Binder variants against MXAN_3551 from Myxococcus xanthus

The binder covers one helix of the UPF0102 protein MXAN_3551, along with neighbouring loops and part of a strand. This surface mixes hydrophobic side chains with positively charged ones, and the 78-residue minibinder meets it with its first two helices. All structures and binding effects described here are computed, not measured.

Target sequence: MRRAAPAERREYGNAGEEAAVRFLEAQGWRVRDRNWTCRFGELDVVAERDDLVCFVEVRMRSTATWGDPSHSVSFAKQRRVVKAALRYLFAHDLRGRMFRFDVISVVGRGERATVDHIPGAFDAGM

Starting binder: SKEWRILVLLFAKYAPDEEIFEGFMEGMDELDEIEDEEEMKKVAKKVVKKERKLYVEVKGEKEEAMKAFENALKEIEQ

Computed backbone of the complex, before any changes:
Amino acid sequence: MRRAAPAERREYGNAGEEAAVRFLEAQGWRVRDRNWTCRFGELDVVAERDDLVCFVEVRMRSTATWGDPSHSVSFAKQRRVVKAALRYLFAHDLRGRMFRFDVISVVGRGERATVDHIPGAFDAGM
Amino acid sequence: SKEWRILVLLFAKYAPDEEIFEGFMEGMDELDEIEDEEEMKKVAKKVVKKERKLYVEVKGEKEEAMKAFENALKEIEQ
Repeated sequence: MRRAAPAERREYGNAGEEAAVRFLEAQGWRVRDRNWTCRFGELDVVAERDDLVCFVEVRMRSTATWGDPSHSVSFAKQRRVVKAALRYLFAHDLRGRMFRFDVISVVGRGERATVDHIPGAFDAGM
Repeated sequence: SKEWRILVLLFAKYAPDEEIFEGFMEGMDELDEIEDEEEMKKVAKKVVKKERKLYVEVKGEKEEAMKAFENALKEIEQ
């Protein structure tokens, strides 16, 4: 069994993000940005629907094991995402919009990937 | 912390320009290192008062914003 090359690992991560984006678009979201970065952190997917801007953290899971602590978003990561999200809202003149933080867990690859969407997975200080 | 959330939501809505916004976001990391609740409240109130002053210099004393700053100070004190 060969070890995947670095480019293949990035390609697999991109495939998971693609599955998340397809899921969001199928649910009526418009994807504004992907892999947006600032000095405070990075945002995997930024989507909007109606007056709500959603910052979606995409996680790749090797198994469908529920409750695996290694897949939860740590408090430190949550804070970086929140700061990056607020910077995004400022940079794009969106500070009047409602916003939310979601997690999408993707298990598997390609068209057979399963998607678990956790709306409101965390908030700005909790 | 309660203070972190109060400040973040306040900055999200009322930071008057990008430079001031980024300065506050950088300072938020220092709040996480404060373990003493009395010191945390003191620092957080100082940050709110600084943000209010800077807001007024750029945007003036808009009623909704002044109420938001006052409410933030009350919440921190609780």

Each step makes one or more swaps in the template, the best design so far.

1. The predicted affinity conferred by A15G roughly equals that of the template. This binder loop residue makes a backbone hydrogen bond to target Arg95 as either alanine or glycine, so its methyl group appears dispensable.

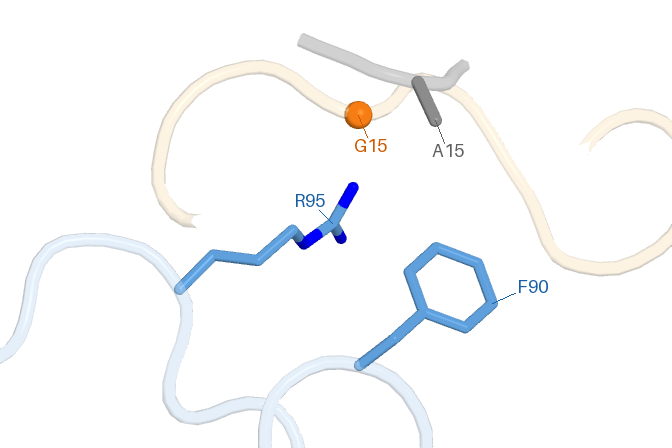
A15G beside target Phe90 and Arg95, with the old side chain gray, the new one orange and target residues blue. The close-ups each come from a single predicted structure, whose polar contacts are dashed; the text follows the consensus of the predictions, so the two can differ.

2. On this prediction, W4D with L9Q, both in helix 1, would make binding little different. Binder Trp4 rests against target Arg79, Val82 and Lys83, whereas Asp4 forms a salt bridge with Arg79 and touches Gly125. Position 9 stays marginal, while binder Val8 gains target Phe99. New contacts may offset the lost packing.

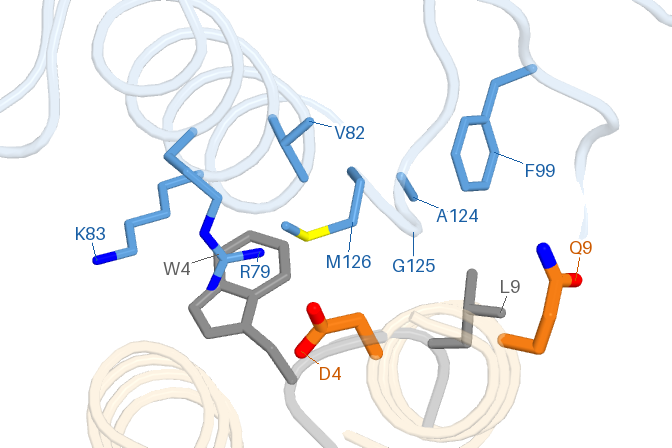
W4D and L9Q with target Arg79, Val82, Lys83, Phe99 and Gly125.

3. The modelled effect of E26G on binding is neutral. Binder Glu26, in helix 2, only grazes target Arg39 and Phe40, so there is probably little to lose when glycine drops those contacts.

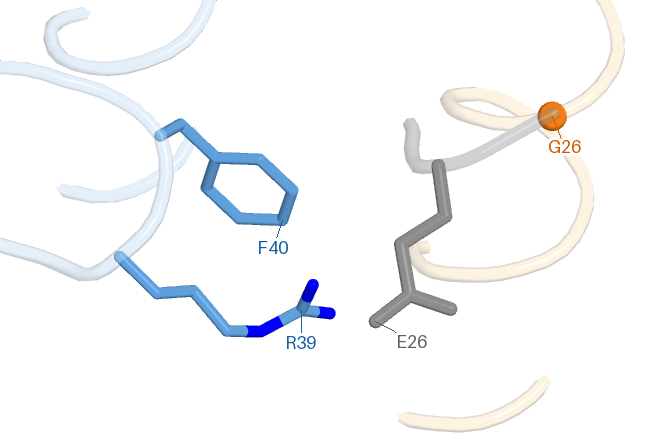
E26G with target Arg39 and Phe40.

4. The expected affinity with A12W and D17L about matches the template's. In binder helix 1, Ala12 touches target Leu86, and tryptophan also reaches Leu89, Arg95 and Phe99. Loop position 17 skims target Phe90 either way. The contacts do not explain why the wider coverage brings no gain.

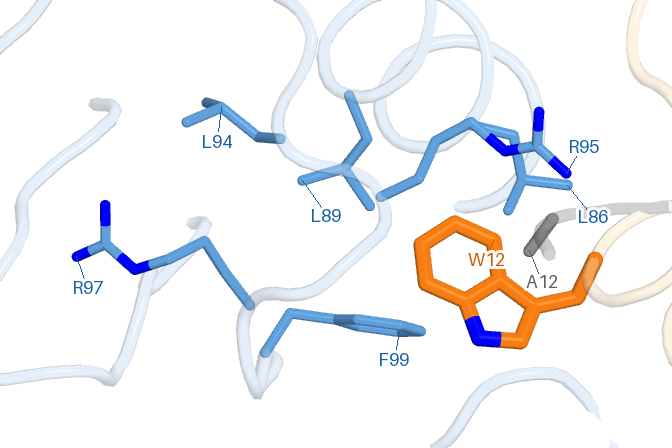
A12W with target Leu86, Leu89, Arg95 and Phe99.

5. As predicted here, E22D would leave binding much the same. Binder Glu22, in helix 2, bridges to target Arg39 and Arg87 and lies against Phe40. The shorter aspartate holds none of these contacts, suggesting that they add little net benefit.

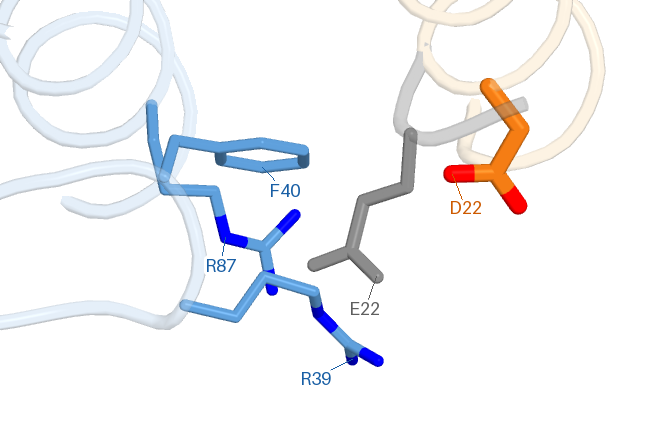
E22D with target Arg39, Phe40 and Arg87.

6. The computed effect of S1Y is neutral. The binder's first residue trades a glancing contact with target Gly125 for one with Arg79, probably burying too little of the ring to matter.

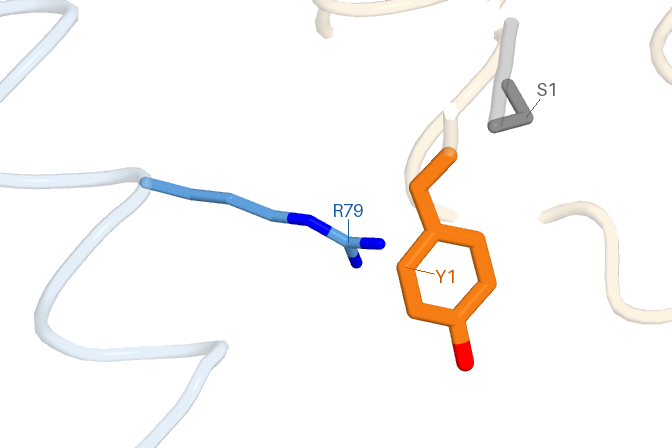
S1Y with target Arg79.

7. The predicted affinity conferred by D29L and D32T trails that of the template. In binder helix 2, Asp29 pairs with target Lys83 and Asp32 with target Arg79. The variant cannot be placed reliably on the target. Removing two negative charges opposite this basic patch is a plausible cause, though neither swap can be blamed alone.

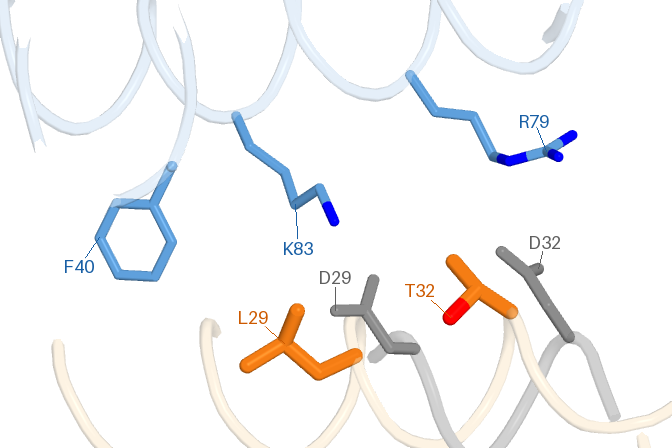
D29L and D32T with target Phe40, Arg79 and Lys83.

8. On this prediction, W4A would make no real difference to binding. Alanine gives up the ring's contacts with target Arg79, Val82 and Lys83 and touches Gly125. Binder Arg5 gains a salt bridge to target Asp123, and binder Met28 meets target Lys83, which may compensate. The starting binder is still the template.

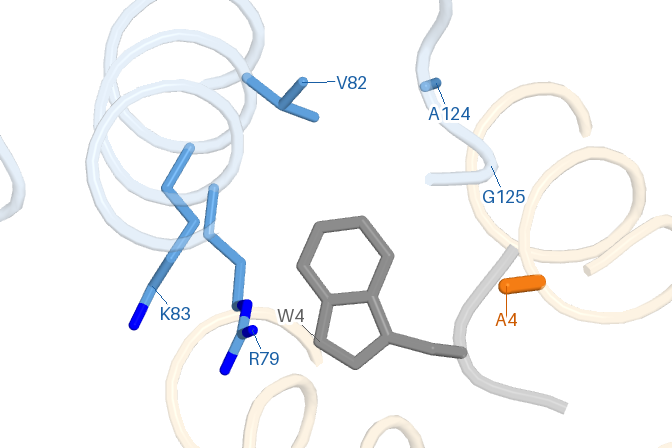
W4A with target Arg79, Val82, Lys83 and Gly125.

9. The predicted effect of D32E on binding is positive. Binder Glu32 keeps the packing and salt bridge with target Arg79 and adds a bridge to Lys83. One extra methylene seems to let the same charge reach both partners. This variant becomes the template.

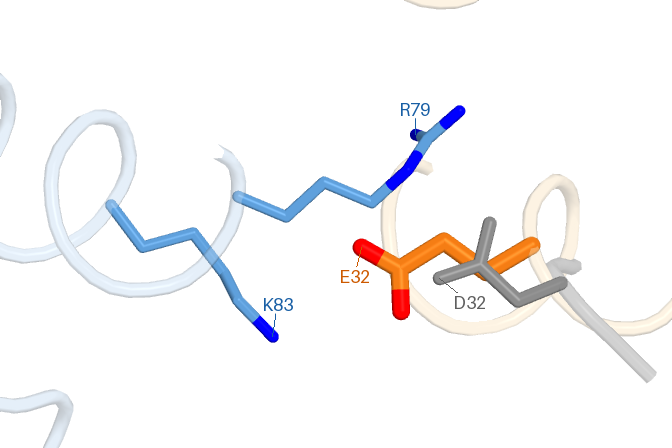
D32E with target Arg79 and Lys83.

10. The modelled affinity with M28L is level with the template's. Binder Met28, in helix 2, leans on target Leu86, which the shorter, branched leucine hardly reaches. That contact appears to count for little.

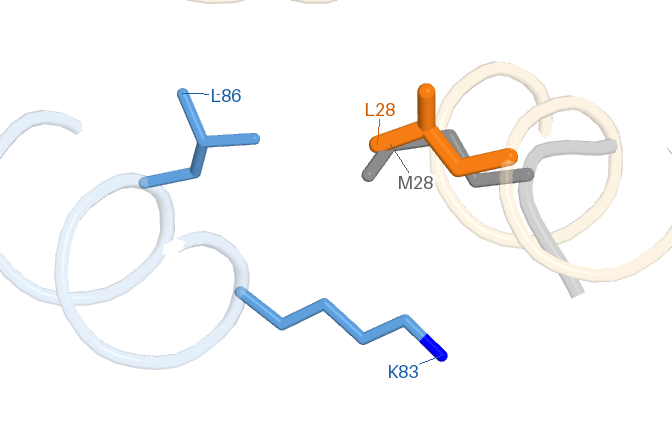
M28L with target Lys83 and Leu86.

11. By this prediction, E18L would make binding weaker. Binder Glu18, in helix 2, forms a salt bridge with target Arg87; leucine instead lies against Arg87 and Phe90. Other contacts shift too, with binder Phe21 losing target Phe40 and binder Glu26 pairing with target Arg39. Hydrophobic contact seems a poor substitute for the charge pair.

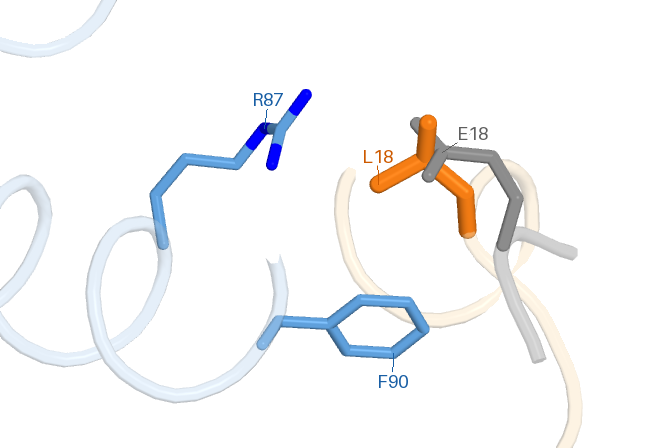
E18L with target Arg87 and Phe90.

12. The computed effect of L9F is negative. In this template, binder Leu9 sits against target Gly125, while phenylalanine finds no lasting contact. Since glutamine is tolerated in step 2, albeit alongside another swap, the ring's bulk may be the problem.

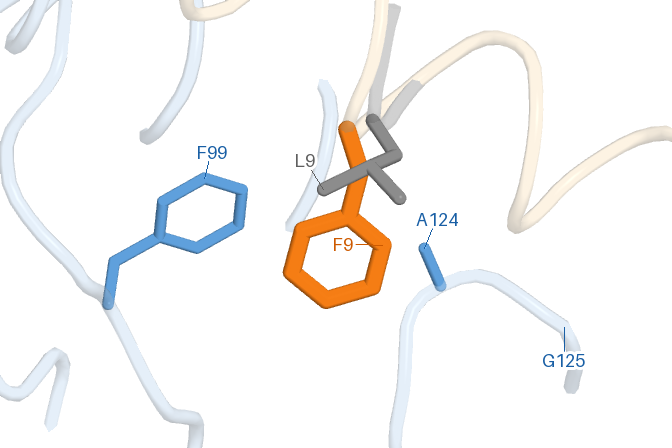
L9F with target Phe99, Ala124 and Gly125.

13. The expected affinity conferred by F21W falls below the template's. From binder helix 2, either ring contacts target Phe40, Arg87 and Phe90, so the contacts do not explain the loss. The larger indole may fit less well among them.

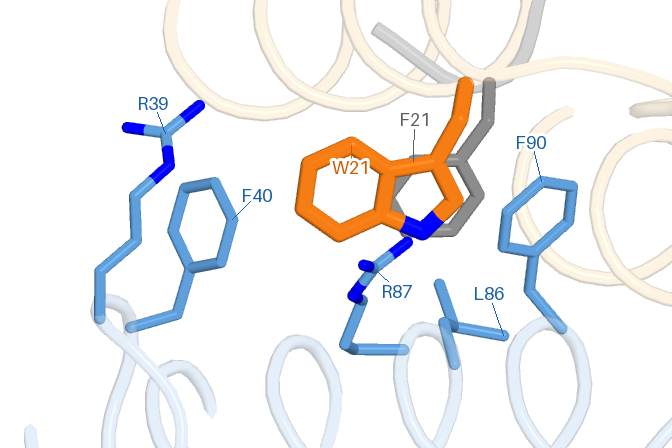
F21W with target Phe40, Leu86, Arg87 and Phe90.

14. On this prediction, F21D with E22Y would make binding far weaker. The swaps remove the binder ring that meets target Phe40, Arg87 and Phe90, along with the salt bridge to target Arg39, and no dependable bound arrangement emerges. Step 5 suggests that bridge is expendable, making a charge among hydrophobic neighbours the likelier cause, but tyrosine may contribute.

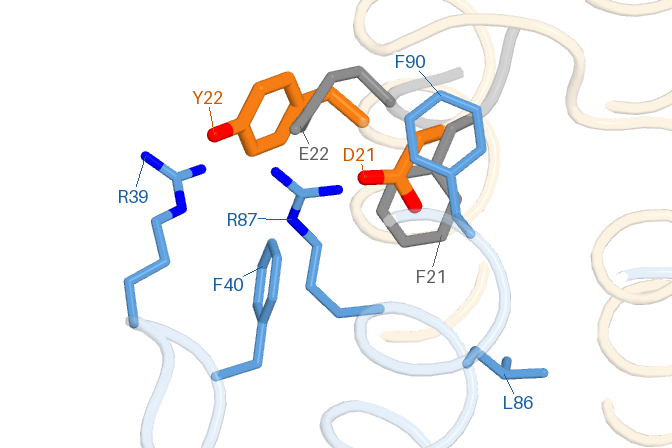
F21D and E22Y with target Arg39, Phe40, Arg87 and Phe90.

15. The modelled effect of W4R with M28L is positive. Binder Trp4 touches target Arg79 and Val82, and binder Met28 touches target Leu86, yet neither replacement holds a contact. Elsewhere, binder Leu9, Ala15 and Glu18 gain packing against target Phe99, Phe90 and Arg87 respectively, while binder Glu32 loses its bridge to target Lys83. M28L alone is neutral in step 10, so W4R or the combination may let the binder settle differently. Both swaps enter the template.

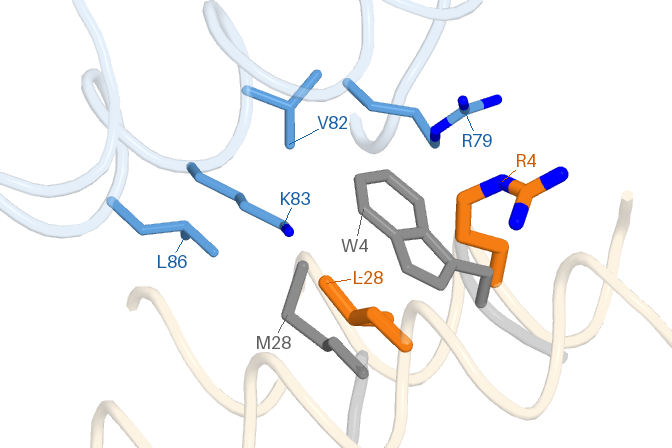
W4R and M28L with target Arg79, Val82, Lys83 and Leu86.

16. The predicted affinity with P16Q and E18V trails far behind the template's. Binder loop position 16 only brushes target Phe90 and Arg95 in either form. Binder Val18 keeps target Phe90 but loses Arg87, and binder Phe11, Phe21 and Glu32 shed packing, despite new contacts at positions 4 and 12. The lost salt bridge echoes step 11, although valine's poor helix propensity or a loop loosened without proline could add to the cost.

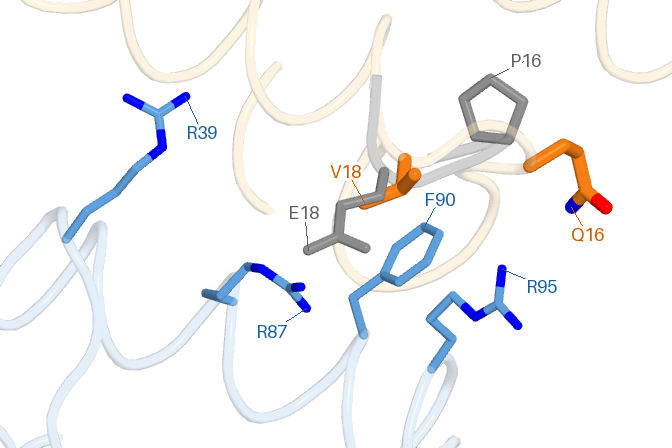
P16Q and E18V with target Arg87, Phe90 and Arg95.

17. On this prediction, F11A would make binding stronger. Position 11, in binder helix 1, touches target Leu86 with either side chain. With alanine, binder Val8 gains target Phe99, binder Ala12 forms a backbone hydrogen bond with target Gly96, and binder Glu32 regains target Lys83. Binder Ala15 loses its contacts and Glu18 some packing. The smaller residue may let helix 1 seat more closely, and the swap is kept.

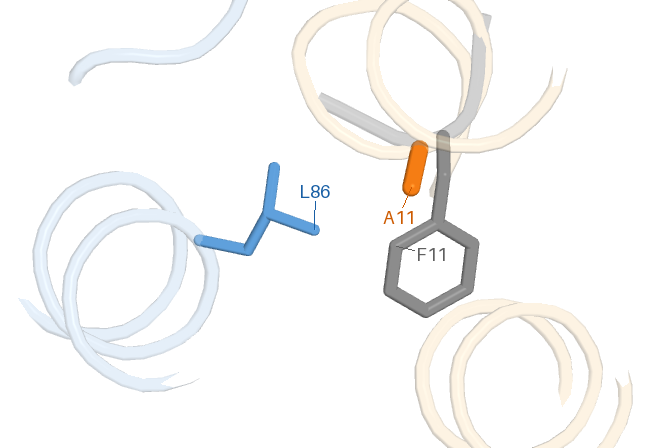
F11A with target Leu86.

The best design overall carries W4R, F11A, M28L and D32E. It is predicted to bind far better than the starting binder, with a confidently modelled interface.

Final binder: SKERRILVLLAAKYAPDEEIFEGFMEGLDELEEIEDEEEMKKVAKKVVKKERKLYVEVKGEKEEAMKAFENALKEIEQ

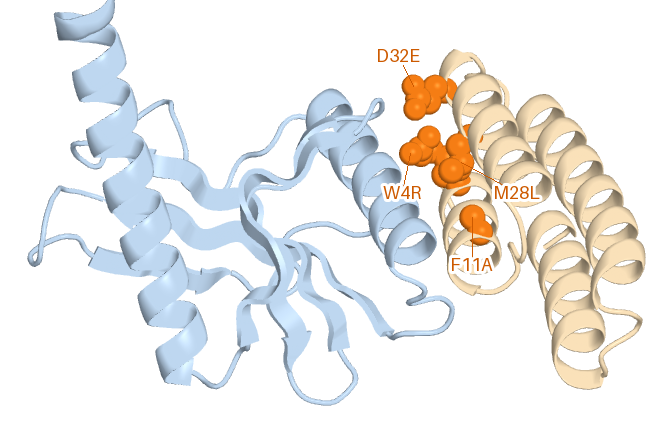
The final complex, with the target pale blue, the binder pale orange and side chains that differ from the start as orange spheres.

The predictions favor a hydrophobic centre flanked by acidic side chains. On binder helix 2, Phe21 and Met25 cover target Phe40 and Leu86, with Phe21 also meeting Arg87 and Phe90. Around them, the favored pairs are binder Glu18 with target Arg87, binder Asp29 with target Lys83, and binder Glu32 with target Arg79 and Lys83. The bridge from binder Glu22 to target Arg39 appears optional.

On helix 1, the predictions favor modest aliphatic side chains: binder Val8, Leu9, Ala11 and Ala12 together cover target Val82, Leu86 and Phe99. Binder Arg4 ends up against target Gly125 and Met126, and tryptophan is unnecessary there. The changes to avoid are a phenyl ring at binder position 9 or 11, tryptophan or probably an acid at 21, a hydrophobic replacement at 18, and the joint loss of the acids at 29 and 32.